Student: The target is an archaeal plasmid stabilization system protein: MTSFQVVVSESVRSLLADVDDKTERIIKDNLSKLESPYPGRGAGDKERLPVDGNEKYRLHIGRTWTAFYEIEDDENLVRVLEVLPIDEAHKRYGF

The starting binder is an antibody Fv: VH: QVQLVQSGAEVKKPGSSVKVSCKASGYTFTSYNIEWVRQAPGQGLEWMGIIIPRSDGTDYNQRFKGRVTITADESTSTAYMELSSLRSEDTAVYYCARMYLLLDFYLDLWGQGTLVTVSS VL: DIVMTQTPLSLSVTPGQPASISCRSSQSVLLGDDDNQLHWYLQKPGQSPQLLIYEGSNRASGVPDRFSGSGSGTDFTLKISRVEAEDVGVYYCMQSLHILLTFGQGTKLEIK

A model of the two together, with the target as the first chain:
Amino acid sequence: MTSFQVVVSESVRSLLADVDDKTERIIKDNLSKLESPYPGRGAGDKERLPVDGNEKYRLHIGRTWTAFYEIEDDENLVRVLEVLPIDEAHKRYGF
Amino acid sequence: QVQLVQSGAEVKKPGSSVKVSCKASGYTFTSYNIEWVRQAPGQGLEWMGIIIPRSDGTDYNQRFKGRVTITADESTSTAYMELSSLRSEDTAVYYCARMYLLLDFYLDLWGQGTLVTVSS
Amino acid sequence: DIVMTQTPLSLSVTPGQPASISCRSSQSVLLGDDDNQLHWYLQKPGQSPQLLIYEGSNRASGVPDRFSGSGSGTDFTLKISRVEAEDVGVYYCMQSLHILLTFGQGTKLEIK
Repeated sequence: MTSFQVVVSESVRSLLADVDDKTERIIKDNLSKLESPYPGRGAGDKERLPVDGNEKYRLHIGRTWTAFYEIEDDENLVRVLEVLPIDEAHKRYGF
Repeated sequence: QVQLVQSGAEVKKPGSSVKVSCKASGYTFTSYNIEWVRQAPGQGLEWMGIIIPRSDGTDYNQRFKGRVTITADESTSTAYMELSSLRSEDTAVYYCARMYLLLDFYLDLWGQGTLVTVSS
Repeated sequence: DIVMTQTPLSLSVTPGQPASISCRSSQSVLLGDDDNQLHWYLQKPGQSPQLLIYEGSNRASGVPDRFSGSGSGTDFTLKISRVEAEDVGVYYCMQSLHILLTFGQGTKLEIK
């Protein structure tokens, strides 16, 4: 059993402080899924992004939230870089 | 006065197109997504697609992809659904409905419906 | 796609008697630990659907307390403690866990 440690960026900490309690709880519950961070057969909520140089991933949280993360396999570590609602994710990353 | 008001009923010939409007009032248009759902006579509800007015992002039920186009005009608080290459099985009532952008994923407000009849 | 299956498809009830409608999903509709993405709608004759119950068990604004929802994950139940004439229509469950929304087949409720 390989379990990754999940850490979040300052922007994610700020978001979690600003949203209501229900939204915070749902985001945190879903970020814990990243303890197994690789896309696979599960619910299909994790996917690899096609970007230059570094492998980036996203996790879908419900219909409208997306977490963007990187995996540091050597250290069993996941870094959650951003959590965005779908309209902001669309503008920033193009999907 | 929160409401979604749709355009009136249409009668169309096979092979043509229809464009249904859905005007929102009484709420901040960009705080909600607009979803389109249809209902054939005596049948259940079928989701067609979504538009995110704040970004113009769309997604469609695969069975309609290629024939359906959903757009929004933020300046008039109006969404549109256009269905092309109409067939007799497209005869249905077409509804728009809203869903909150951030969470609370349920359709809390529906338009009155637009009957589209496709007949020779 | 998440398939939603309602039973029964038709229900005839004497006024004042209870009614119960089941909805099963082909996979869990939980978002996180507790948040069921399962909702109930009523479509009265000649009208648009209207929200009745959201997130498994919460009544929408203006919905009488004789309506209740229960269940979690894949199995959900809508109950009407005492059916009234105004409750006639077709009841639909809907899941919203994924971007593709899917509805149950509908349960037609009639008064006998």

Where do they meet?

Tutor: Binder residues carry HC or LC, for heavy or light chain, and are numbered sequentially along each; unlabelled residues are the target's. Target Arg63, in a loop, forms a salt bridge with HC Glu35 and is surrounded by HC Met99, HC Phe105 and CDR-L3. CDR-H3 and CDR-L1 meet the helix bearing Lys22 and Ile26, while CDR-H2 rests against helical Ile86 and Asp87. Structures and outcomes alike are computed, so each ranking reflects a model's view of the interface rather than an assay.

Student: What does asparagine in place of HC Leu103 do?

Tutor: The design ranks better and becomes the current lead. In CDR-H3, leucine lies against target Lys22, Thr23 and Ile26. Asparagine keeps the Lys22 contact and hydrogen-bonds to Asp20 and Thr23. A small amide seems to suit this polar patch, even though a couple of backbone hydrogen bonds disappear elsewhere.

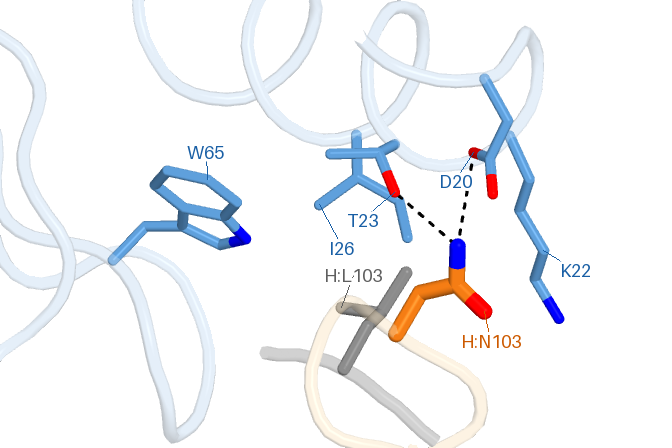
Asparagine (orange) in place of HC Leu103 (gray), with target Asp20, Lys22, Thr23 and Ile26 in blue. Each close-up shows one of several predicted models, with close polar atoms joined by dashes; the text counts only contacts that most of the models share.

Student: And alanine in place of LC Gly32, with methionine in place of LC Ile99?

Tutor: Predicted binding is improved, and both swaps are carried forward. In CDR-L1, glycine's backbone bonds to target Asn30. Alanine instead nestles against Ile26 and Asp29, while LC Leu31 takes up a backbone bond to Asn30 and LC Asp33 gains others to Arg25 and Asp29. In CDR-L3, methionine holds Arg63 much as isoleucine does. More changes around the alanine, but neither swap can be credited alone.

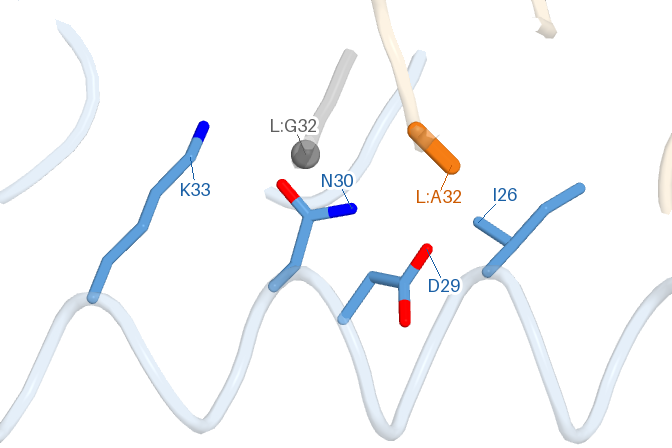
Alanine in place of LC Gly32, with target Ile26, Asp29 and Asn30.

Student: How about isoleucine in place of HC Ser55?

Tutor: It ranks worse than the current lead. This CDR-H2 serine sits against target Asp87 and Lys91, whereas isoleucine only grazes Ile86. A branched, nonpolar side chain is probably a poor neighbor for those charged residues.

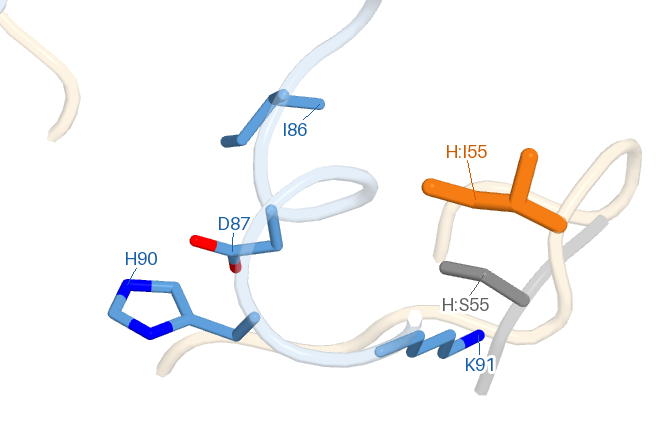
Isoleucine in place of HC Ser55, with target Ile86, Asp87 and Lys91.

Student: What happens with isoleucine in place of LC Leu31?

Tutor: Predicted binding is sharply reduced. Leucine fits against target Ile26 and Gly62, spanning helix and loop. The variant cannot be placed reliably, so there are no new contacts to interpret. Since the two side chains are isomers, shape may matter here beyond hydrophobicity.

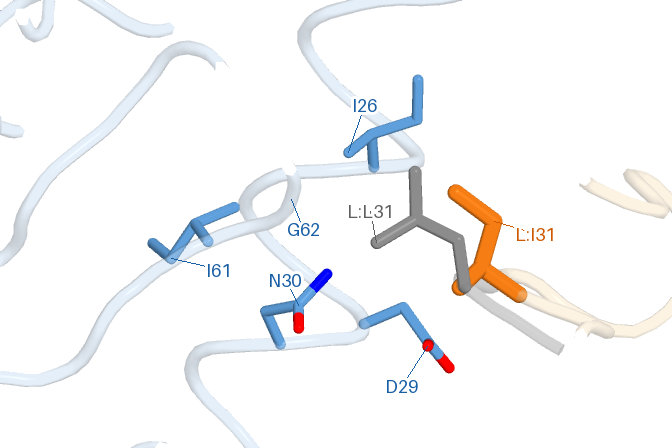
Isoleucine in place of LC Leu31, with target Ile26, Asn30 and Gly62.

Student: And aspartate in place of HC Asn103?

Tutor: That design underperforms heavily in silico. Asparagine's hydrogen bond to target Thr23 goes, and a negative charge now sits near Asp20. Aspartate has nearly the same shape, but its side chain cannot donate a hydrogen bond, so repulsion and the missing donor are likely causes.

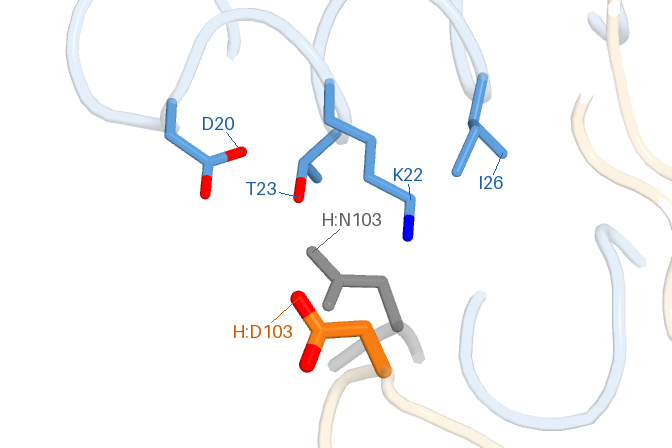
Aspartate in place of HC Asn103, with target Asp20 and Thr23.

Student: What about arginine in place of HC Ile50?

Tutor: It ranks far worse. This CDR-H2 isoleucine only brushes target Arg63, and with arginine the model finds no dependable arrangement of the complex. A bulky positive group could crowd and repel Arg63, though no contacts confirm that.

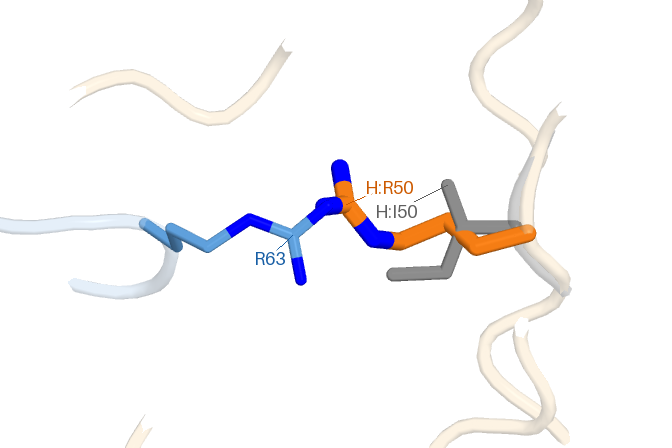
Arginine in place of HC Ile50, overlaid on the earlier design's pose, with target Arg63.

Student: Suppose there is leucine in place of HC Ile52 and glycine in place of HC Ser55?

Tutor: Predicted binding is reduced, so the current lead stays. Leucine preserves isoleucine's contacts with target Ile86 and Asp87, but glycine gives up serine's hold on Asp87 and Lys91. HC Arg54 loses its salt bridge to Asp87, and HC Asp56 pairs with Lys91 while coming close to the like-charged Asp87. The loop's charges seem less well arranged, but this pair doesn't reveal which swap is responsible.

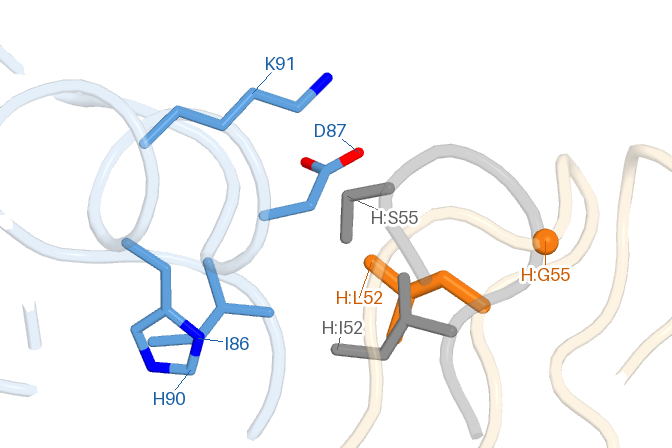
Leucine in place of HC Ile52 and glycine in place of HC Ser55, with target Ile86, Asp87 and Lys91.

Student: How does leucine in place of HC Met99 fare?

Tutor: It underperforms in silico by a wide margin. Methionine, in CDR-H3, lies along target Arg63, which leucine hardly reaches. HC Phe105 also loses contact with Gly62 and Arg63, and HC Leu102 loses its backbone bond to Trp65. The unbranched methionine may help seat CDR-H3 against the target loop.

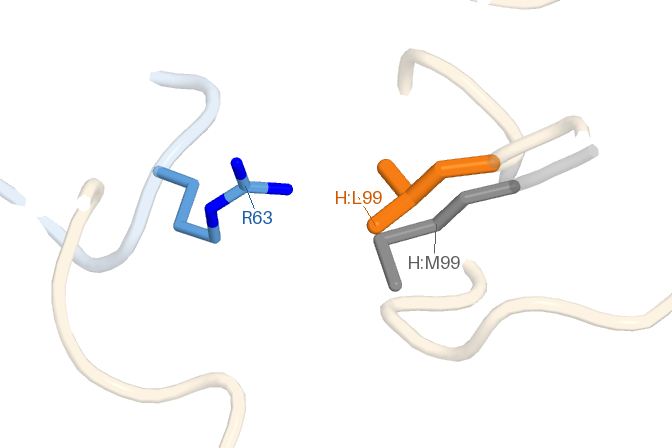
Leucine in place of HC Met99, with target Arg63.

Student: And phenylalanine in place of HC Gly57?

Tutor: This design outperforms the current lead in silico and replaces it. Glycine scarcely meets target His90, whereas the ring extends from CDR-H2 over Ile86, Asp87 and His90. Nearby, HC Ser55 gains a hydrogen bond to Asp87 and HC Arg54 a salt bridge to Glu88. The ring plausibly fills vacant space against the helix and steadies its neighbors.

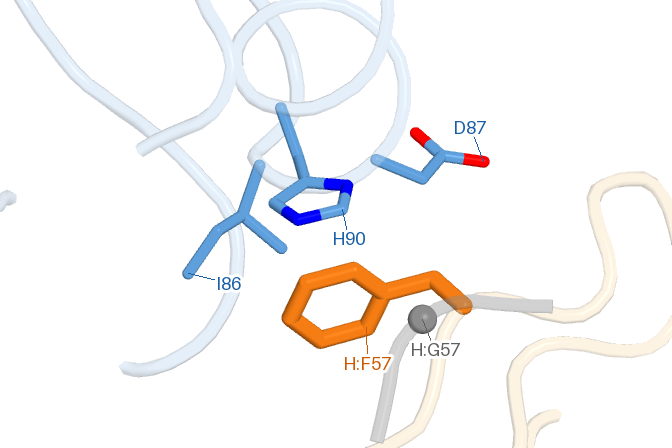
Phenylalanine in place of HC Gly57, with target Ile86, Asp87 and His90.

Student: What does phenylalanine do in place of HC Ser55?

Tutor: It ranks worse. The ring touches target Pro85 and Asp87, but serine's hydrogen bond is gone, along with HC Ile52's contact with Asp87 and HC Arg54's salt bridges to Asp87 and Glu88. Bulk here appears to disturb the polar network.

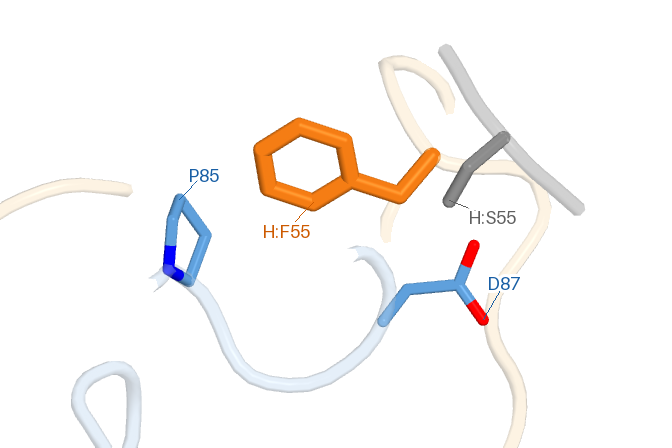
Phenylalanine in place of HC Ser55, with target Pro85 and Asp87.

Student: What about tyrosine in place of both HC Ser55 and LC Ala32?

Tutor: Predicted binding is greatly reduced. HC Tyr55 behaves like phenylalanine, reaching target Pro85 while the same hydrogen bond and salt bridges vanish. LC Tyr32 meets Ile26 and Asp29, as alanine does. The contacts don't explain the larger drop, and neither tyrosine is tested alone.

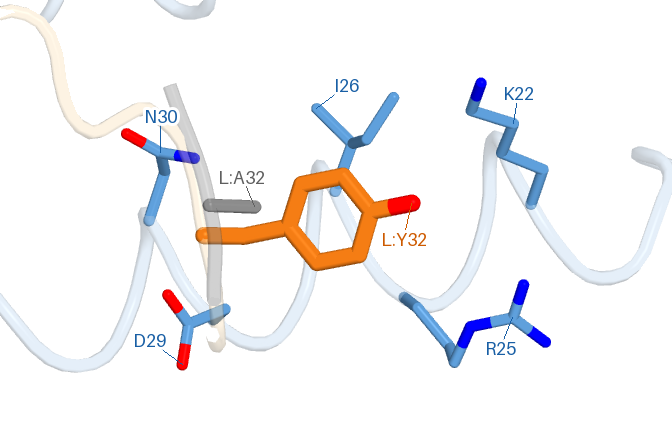
Tyrosine in place of LC Ala32, with target Arg25, Ile26 and Asp29.

Student: And serine in place of HC Glu35?

Tutor: The design ranks far worse. This CDR-H1 glutamate pairs with target Arg63, while the short, neutral serine makes no lasting contact. The binder shifts, HC Leu102 lets go of Trp65, and HC Arg54 loses Glu88. That suggests the charge pair at Arg63 helps position the whole interface.

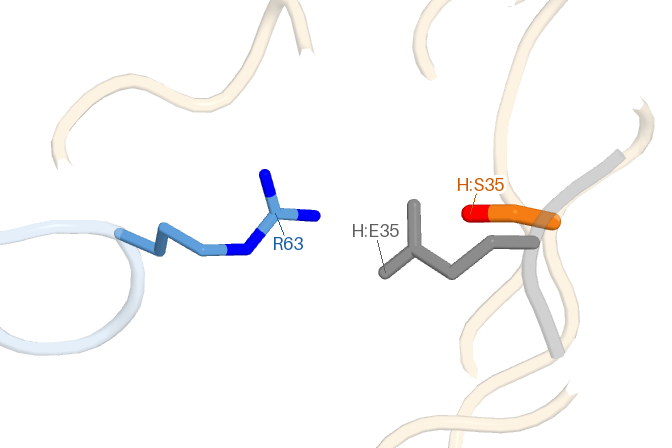
Serine in place of HC Glu35, with target Arg63.

Student: What comes of aspartate in place of LC Leu31, with isoleucine in place of LC Met99?

Tutor: Together they underperform severely in silico. In the current lead, leucine covers target Ile26 and Gly62 and methionine flanks Arg63; the variant has no trustworthy placement. Earlier designs accommodate LC Ile99, so a charge beside the nonpolar Ile26 is the likelier problem, though that remains an inference.

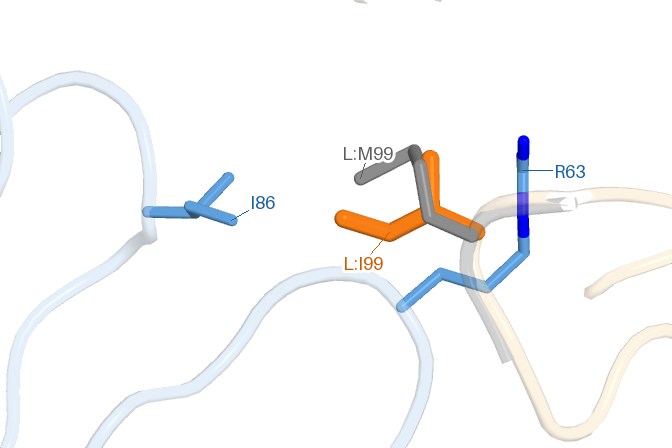
Isoleucine in place of LC Met99, overlaid on the earlier design's pose, with target Arg63 and Ile86.

Student: How about glutamine in place of HC Met99?

Tutor: Predicted binding is reduced. Glutamine only skims target Arg63. HC Leu102 takes over a backbone bond to Thr64 from HC Leu101 but loses its own to Trp65. With leucine also falling short, the position seems to need both methionine's reach and its nonpolar character.

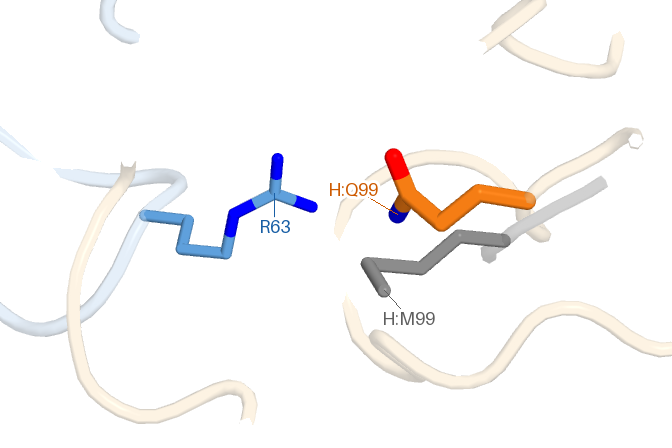
Glutamine in place of HC Met99, with target Arg63.

Student: And leucine in place of HC Ile52, by itself?

Tutor: Predicted binding is essentially unchanged, and the current lead stays. Either side chain rests on target Asp87. HC Arg54 loses its bridge to Glu88, apparently at little cost. This points toward HC Gly55 as the trouble in the earlier pair, although that design lacks HC Phe57.

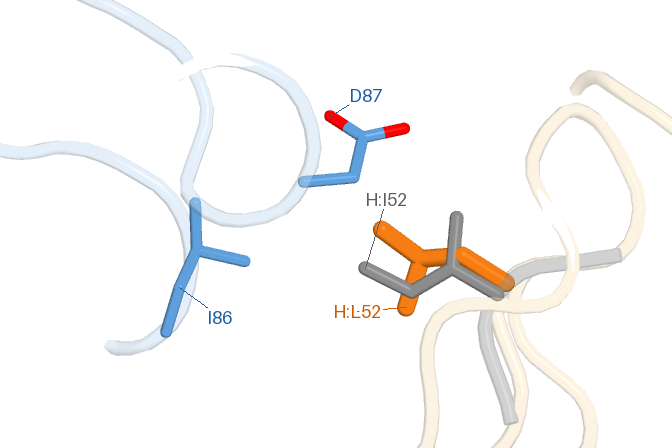
Leucine in place of HC Ile52, with target Ile86 and Asp87.

Student: Which design is best overall?

Tutor: The one combining HC Phe57, HC Asn103, LC Ala32 and LC Met99. It ranks far better than the start, and its interface is predicted with confidence: VH: QVQLVQSGAEVKKPGSSVKVSCKASGYTFTSYNIEWVRQAPGQGLEWMGIIIPRSDFTDYNQRFKGRVTITADESTSTAYMELSSLRSEDTAVYYCARMYLLNDFYLDLWGQGTLVTVSS VL: DIVMTQTPLSLSVTPGQPASISCRSSQSVLLADDDNQLHWYLQKPGQSPQLLIYEGSNRASGVPDRFSGSGSGTDFTLKISRVEAEDVGVYYCMQSLHMLLTFGQGTKLEIK

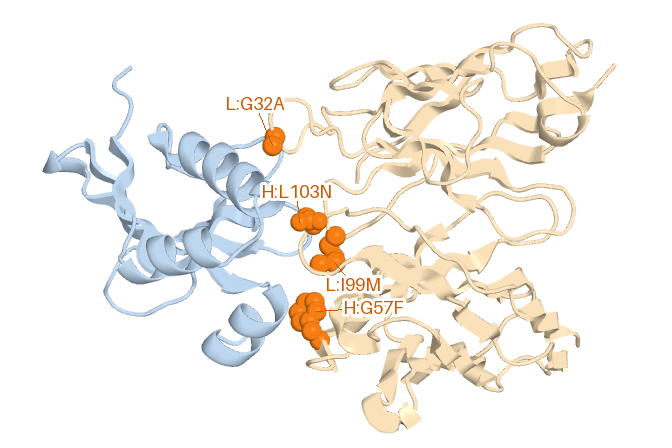
The final complex, with the target pale blue, the binder pale orange and side chains that differ from the start as orange spheres.

Student: So what does this target want from a binder?

Tutor: The predictions favor enclosing target Arg63, with an acid at HC 35 and a long, flexible, nonpolar methionine at HC 99, supported by HC Phe105 and CDR-L3. Along the Ile26 helix, they favor leucine at LC 31 and a neutral amide at HC 103 that can bond to Asp20 and Thr23. LC Ala32 and LC Met99 are supported only as a pair. At the Asp87 helix, they favor an aromatic ring at HC 57 and a small, polar serine at HC 55, with HC Arg54 paired to Asp87; HC 52 accepts isoleucine or leucine.

They disfavor negative charge at HC 103, arginine at HC 50, bulk at HC 55 and removing the acid at HC 35. Even conservative swaps, such as isoleucine at LC 31 or leucine at HC 99, carry a large predicted cost.